# Editing a nanobody against the relaxosome protein MobC

The starting design is a 118-residue nanobody modelled against a helical surface of MobC, a plasmid mobilization relaxosome protein from Bacteroidales.

Target sequence: MTLTKRISKHGRKPKPEWQRLRNEIKLHLDDGNYAVVKDMAREAGLSLNKFITRAVMGATIRKALTEEEYSMVRSLQGIANNLNQLARCANGMGFDTVASKVDSLLTTTLGLLSKFRM

Starting nanobody: QVQLQESGGGLVQAGGSLRLSCAGSGRIDSSFIMAWFRQAPGKEREFVSSIRLSNGRTVYRDSVKGRFTIARDNAANAVYLQMNSLKPEDTAVYYCAAVNLDRLEIYWGQGTQVTVSS

Predicted complex (target, then binder):
Amino acid sequence: MTLTKRISKHGRKPKPEWQRLRNEIKLHLDDGNYAVVKDMAREAGLSLNKFITRAVMGATIRKALTEEEYSMVRSLQGIANNLNQLARCANGMGFDTVASKVDSLLTTTLGLLSKFRM
Amino acid sequence: QVQLQESGGGLVQAGGSLRLSCAGSGRIDSSFIMAWFRQAPGKEREFVSSIRLSNGRTVYRDSVKGRFTIARDNAANAVYLQMNSLKPEDTAVYYCAAVNLDRLEIYWGQGTQVTVSS
């Protein structure tokens, strides 16, 4: 008998399930994360099921951004960083008109980004 | 942590004047831009004016140039917006904003209503 389990493309076993509730959810955790969650539940004096349920019901989950929305946020963040660098260069070179326009754009860009903070 | 409170809004006849004030609490230093935005019903929030605290550089939206003046009172930790020759299209909720240039973050006040009647 080999010491390694045979792995079949069609025969993967599920990990242990919580059986205390009417609806079942299967979670797959790597060994490190599983040990952490187990320790957290033990420290709280709760079963794994109860600990996870309480944590999920108390959690705040922000709505996921679409790929398009995520791309826009990344672009705006890059623009804000570039505008800040440009403002510093314009100030150091005495280009007051350019620096003023950059200040306006930077402020507006950060205003748009604030819509995605919760 | 920065908190902002606007005041000075109200009802005024076209051609009249108002002075908005923005009192800041928390650490607001020379690394900030202080700004005013406004939002009319059914419209997007738009930039009005800003002042860079490190050098006093000001920026104005084209439609308010010559009519509005932004200034800082360092002794009072306040920024104000003097609004002269007011027009009905200036009717909006006016928001004070503090832009932290080091963190590229923006903090908002609660807003003050400005209404300009014919």

Numbering runs sequentially along each chain and follows no antibody scheme. In the nanobody's CDR2 loop, Arg52 and Arg57 form salt bridges with MobC's Asp103 and Asp96, respectively. Ile33 in CDR1 also rests against target Asp103, while CDR3 reaches target Asn81, Asn84 and Leu110. The framework joins in through Phe37, Phe47 and Trp108.

All structures and binding changes here are computed rather than measured, reflecting how a structure prediction model judges each interface. Each variant is built on and compared with the reference, the best design so far.

## p.Arg52Lys

Can lysine stand in for arginine in CDR2?

Prediction: The edit is expected to impair binding. Lysine keeps the positive charge but may lack the reach and geometry of arginine's salt bridge to target Asp103. The variant cannot be placed reliably, so its contacts are unknown.

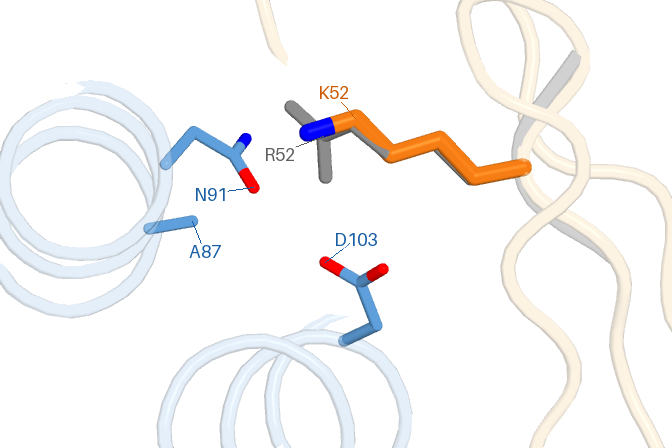
The p.Arg52Lys edit overlaid on the reference pose near target Asn91 and Asp103, with the old side chain gray, the new one orange and target residues blue. The close-ups each come from a single predicted structure, whose polar contacts are dashed; the text counts only contacts that most of the models share.

## p.Ile33Asn

Does a polar amide suit this CDR1 position?

Prediction: This variant comes out behind. Isoleucine lies against target Asp103, and asparagine offers less nonpolar surface for such packing, a possible cause that the uncertain pose cannot confirm.

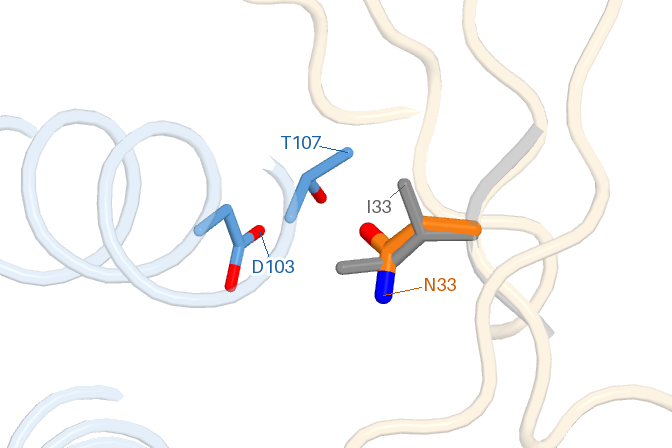
The p.Ile33Asn edit on the reference pose, beside target Asp103 and Thr107.

## p.Ile33Ser

What about the smaller serine?

Prediction: Serine, too, is predicted to impair binding. No dependable pose emerges, but it may be too short to fill isoleucine's place beside target Asp103.

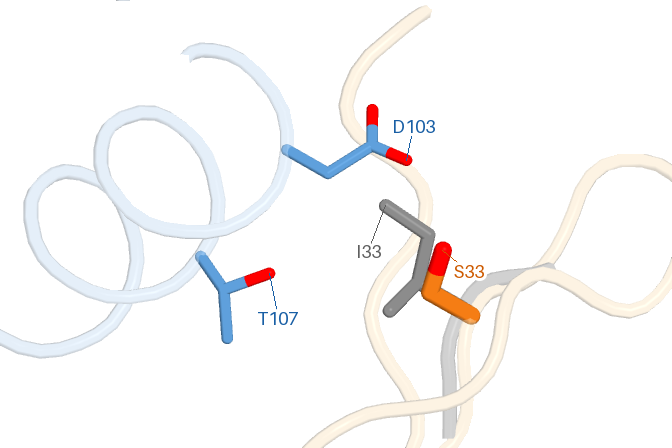
Target Asp103 and Thr107, with p.Ile33Ser laid onto the reference pose.

## p.Arg57Glu

What does reversing a CDR2 charge do?

Prediction: The variant falls far behind. Arg57 pairs with target Asp96 and hydrogen-bonds to target Asn91 and Ser100. Glutamate would plausibly repel that aspartate, though its placement is unresolved.

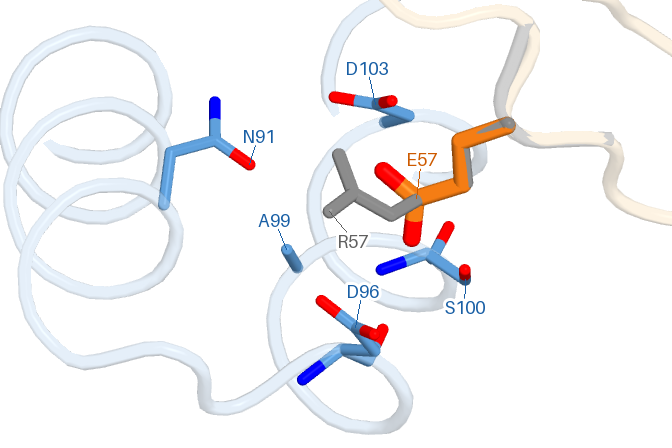
The p.Arg57Glu edit overlaid on the reference pose near target Asn91, Asp96 and Ser100.

## p.Arg57Asn and p.Val59Phe

How does CDR2 fare with a neutral amide and an aromatic ring?

Prediction: The pair is predicted to improve binding greatly, and this variant becomes the reference. Asn57 gives up the salt bridge but still touches target Asp96 and hydrogen-bonds to target Asn91. Where valine meets only Ser100 on MobC, Phe59 spans Ser100, Lys101 and Ser104, suggesting that the broad ring covers the helix better.

Elsewhere, binder Glu44 gains a salt bridge to target Lys115, while binder Asn55 and the Thr58 backbone gain hydrogen bonds to target Asn91 and Ser100, respectively. Neither edit can take the credit alone.

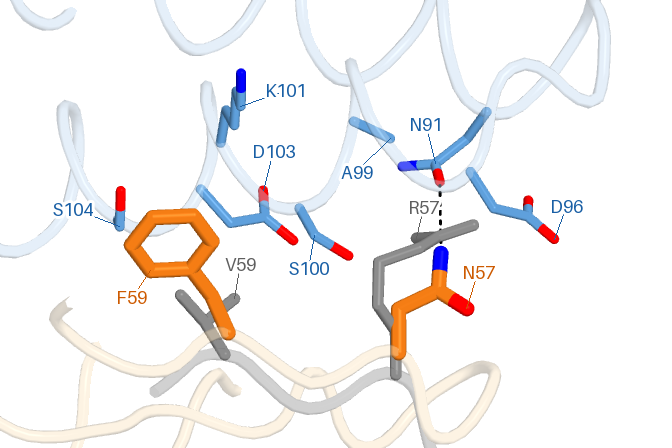
The p.Arg57Asn and p.Val59Phe edits beside target Asn91, Asp96, Ser100, Lys101 and Ser104.

## p.Arg52Phe and p.Thr58Arg

Can CDR2 trade an arginine for a ring and take another arginine farther along?

Prediction: Modelled binding is sharply impaired. Phenylalanine cannot keep the salt bridge to target Asp103, and a bulkier residue 58 might disturb its own backbone hydrogen bond to target Ser100. With no trustworthy pose, both explanations stay tentative.

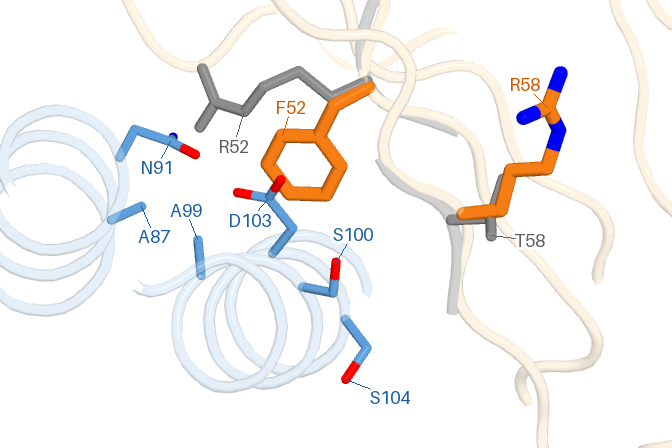
The p.Arg52Phe and p.Thr58Arg edits on the reference pose, near target Ser100 and Asp103.

## p.Leu101Lys

What happens when a CDR3 leucine becomes lysine?

Prediction: The variant comes out ahead and is the new reference. Leucine only grazes target Asn84, Arg88 and Leu106, whereas binder Lys101 makes a backbone hydrogen bond to that asparagine. Binder Asn57 gains a hydrogen bond to target Asp96 and binder Val99 reaches target Leu110, although binder Phe47 leaves target Thr107. The benefit may come from slight reseating, since no salt bridge to the lysine appears.

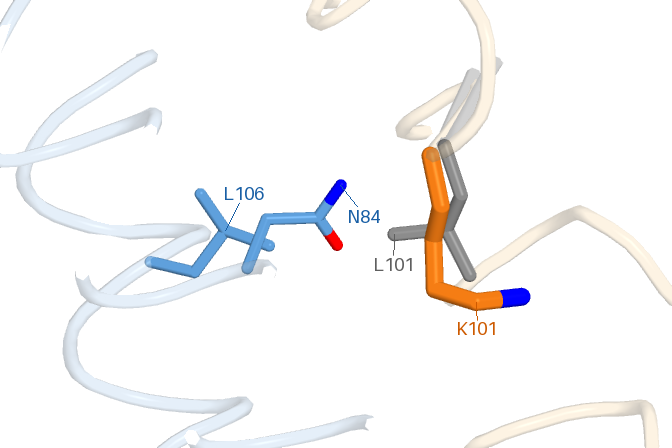
The p.Leu101Lys edit beside target Asn84 and Leu106.

## p.Arg52Gln

How does a neutral, polar side chain do at binder position 52?

Prediction: It lands far behind. Arginine touches target Asn91 and pairs with target Asp103. The variant's pose is uncertain, but together with the lysine result, this suggests that both arginine's charge and its shape matter.

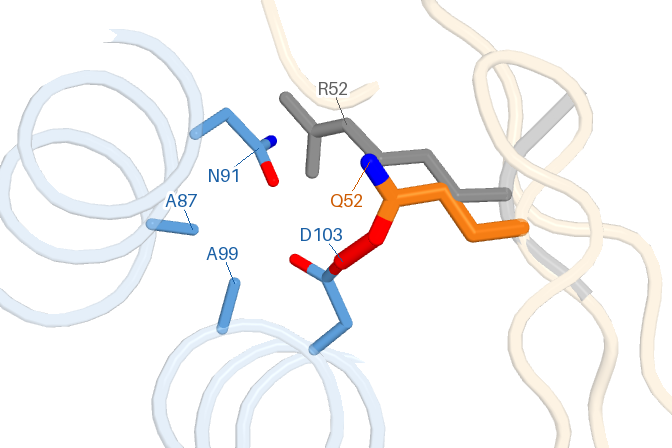
The p.Arg52Gln edit near target Ala87, Asn91 and Asp103.

## p.Ile33Arg and p.Asn55Gly

What follows from arginine in CDR1 and glycine in CDR2?

Prediction: Together they are expected to impair binding severely. Arginine could in principle pair with target Asp103, but may crowd the space isoleucine fills. Glycine removes the amide available to bond with target Asn91. No reliable structure settles which matters.

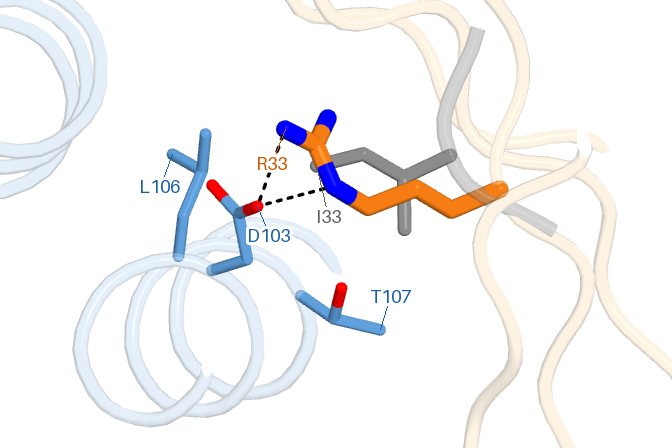
The p.Ile33Arg edit near target Asp103, Leu106 and Thr107.

## p.Phe59Leu

Can leucine take the place of the CDR2 ring?

Prediction: The variant trails by a wide margin. Leucine retains contact with target Ser100 and Lys101 but misses Ser104. Binder Thr58 loses its backbone hydrogen bond and binder Val99 leaves target Leu110, though binder Leu104 picks up target Leu106. Being hydrophobic is apparently not enough here.

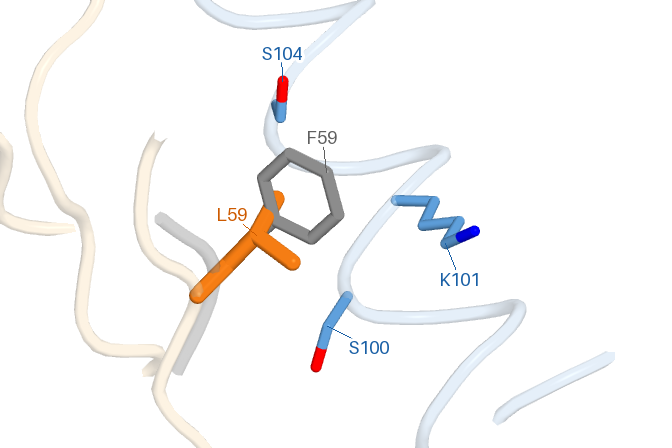
The p.Phe59Leu edit with target Ser100, Lys101 and Ser104.

## p.Ile33His and p.Asn57Ser

How do histidine in CDR1 and serine in CDR2 combine?

Prediction: They come out far behind. His33 adds a hydrogen bond to target Asp103, and binder Lys101 forms a salt bridge with it. However, the short Ser57 loses target Asp96 and only brushes target Ser100, and the hydrogen bonds from binder Asn55 and Thr58 disappear. The losses along CDR2 may outweigh the gains.

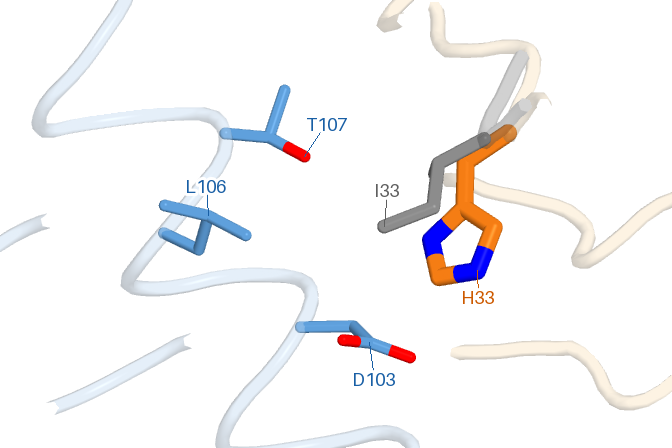
The p.Ile33His edit beside target Asp103, Leu106 and Thr107.

## p.Ile33Leu and p.Ile106Lys

What if isoleucines in CDR1 and CDR3 become leucine and lysine?

Prediction: Computed binding is strongly impaired, and the pose is unresolved. Ile106 covers target Leu110 and Gly111, a nonpolar patch likely to suit a charge poorly. Leucine's different branching beside target Asp103 could also contribute.

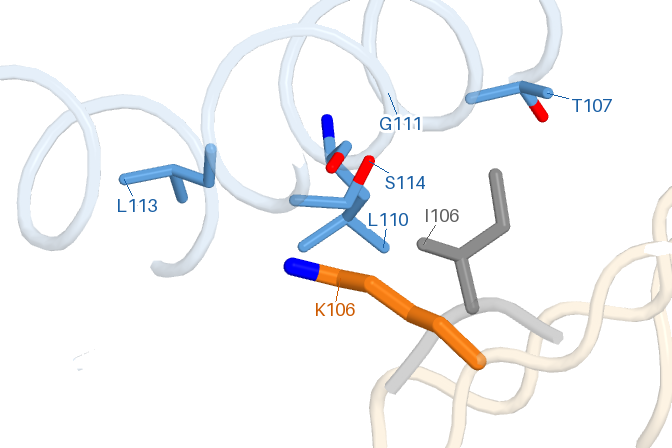
The p.Ile106Lys edit overlaid on the reference pose near target Leu110, Gly111 and Ser114.

## p.Asn55Asp and p.Lys101His

Does an acid in CDR2 go well with histidine in CDR3?

Prediction: This variant drops far behind. Asn55 hydrogen-bonds to target Asn91, whereas Asp55 puts a negative charge close to target Asp96. His101 keeps the backbone bond to target Asn84, so repulsion is a plausible cause, although neither edit is tested alone.

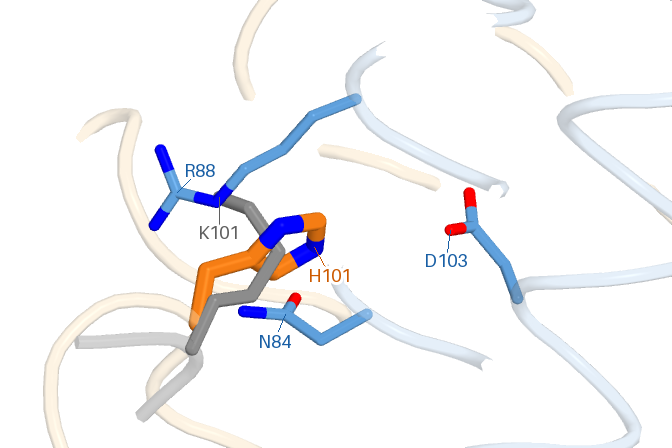
The p.Lys101His edit near target Asn84, Arg88 and Asp103.

## p.Phe59Met and p.Leu104Gln

What do methionine in CDR2 and glutamine in CDR3 bring?

Prediction: The combination is predicted to impair binding greatly. Methionine reaches the same target residues as the ring. Gln104 exchanges leucine's packing against target Asn81 and Asn84 for a hydrogen bond to the former, perhaps a poor trade, and binder Val99 slips off target Leu110.

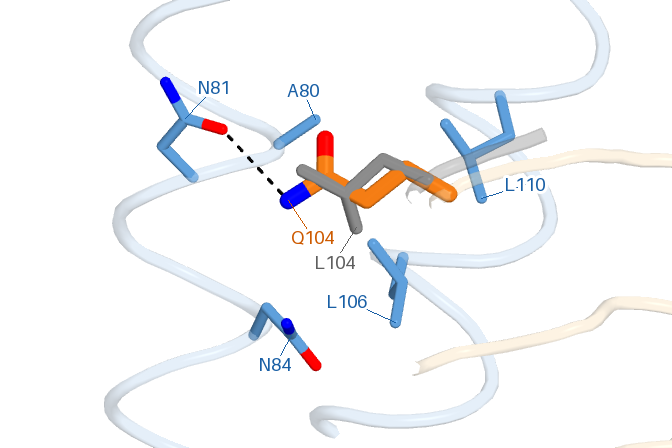
The p.Leu104Gln edit beside target Asn81, Asn84 and Leu110.

## p.Phe59Asn and p.Asp102Thr

How do two small, neutral polar residues fare in CDR2 and CDR3?

Prediction: They leave the variant far behind. Asn59 hydrogen-bonds to target Ser104 but loses the ring's contact with target Lys101. Binder Asp102 only skims target Arg88, and threonine finds no lasting partner. Reduced packing may explain the result, though the CDR3 edit could also matter.

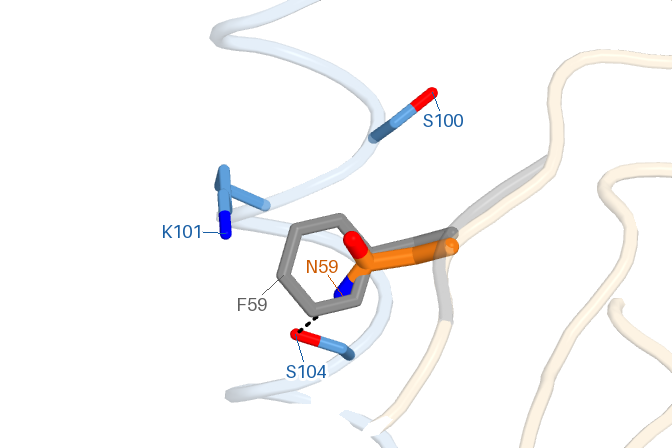
Target Ser100, Lys101 and Ser104 around p.Phe59Asn.

## p.Phe59Asp and p.Val99Phe

What if CDR2's ring becomes an acid while CDR3 gains a ring?

Prediction: Binding is expected to be heavily impaired. Aspartate lacks the ring's broad surface, and phenylalanine may be too bulky for valine's spot against target Thr107 and Leu110. The pose is too uncertain to check either idea.

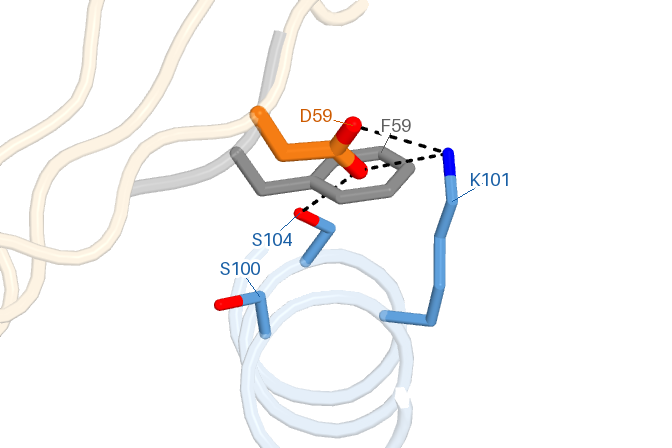
The p.Phe59Asp edit near target Ser100, Lys101 and Ser104.

## p.Phe59Met

What does methionine do on its own?

Prediction: It comes out behind. It still touches target Ser100, Lys101 and Ser104, so the contacts do not explain the difference, though a rigid ring may fit better. The larger drop when p.Leu104Gln accompanies it suggests that glutamine adds a cost.

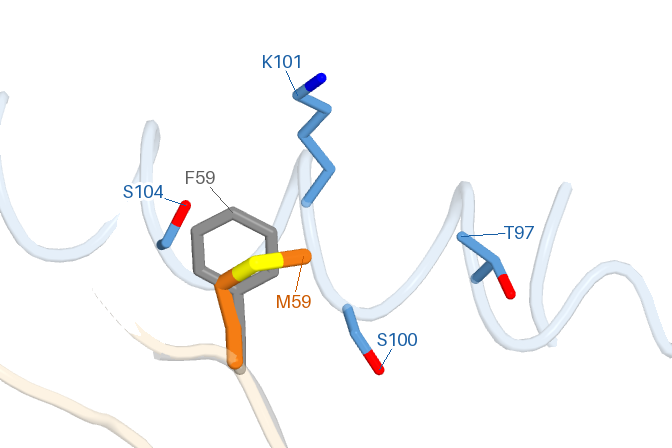
The p.Phe59Met edit beside target Thr97, Ser100, Lys101 and Ser104.

## The best design: p.Arg57Asn, p.Val59Phe and p.Leu101Lys

With these edits carried forward, the nanobody comes out far ahead of the start in the prediction. Its interface is modelled with moderate confidence.

Final nanobody: QVQLQESGGGLVQAGGSLRLSCAGSGRIDSSFIMAWFRQAPGKEREFVSSIRLSNGNTFYRDSVKGRFTIARDNAANAVYLQMNSLKPEDTAVYYCAAVNKDRLEIYWGQGTQVTVSS

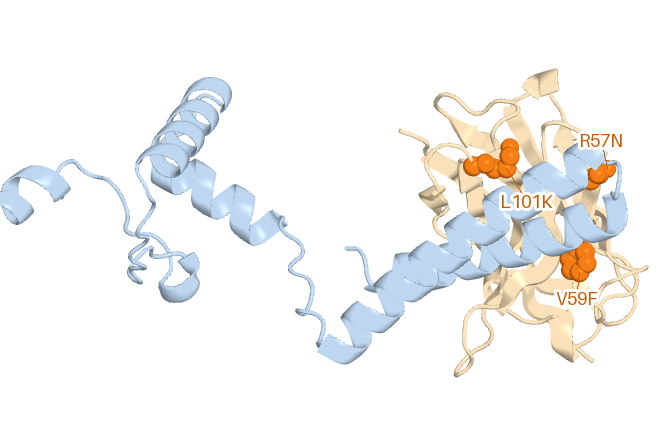
The whole final complex, with MobC pale blue, the nanobody pale orange and the side chains that differ from the start as orange spheres.

## What MobC wants from a binder

The predictions favor a CDR2 that combines polar contacts with a broad aromatic surface. Binder Arg52 pairs with target Asp103, neutral amides at binder positions 55 and 57 meet target Asn91 and Asp96, and binder Phe59 lies across target Ser100, Lys101 and Ser104. In CDR1, every variant that replaces Ile33 falls behind.

In CDR3, the predictions prefer lysine to leucine at position 101. The best design keeps nonpolar Val99, Leu104 and Ile106 against the target's helices, supported by framework Phe37, Glu44, Phe47 and Trp108, although none of these is edited alone.

The predictions argue against acidic side chains near target Asp96, replacing binder Arg52, and giving up the ring at binder position 59. More tentatively, they discourage polar or charged replacements at binder positions 104 and 106. An added hydrogen bond is no guarantee of better predicted binding when existing contacts are lost along with it.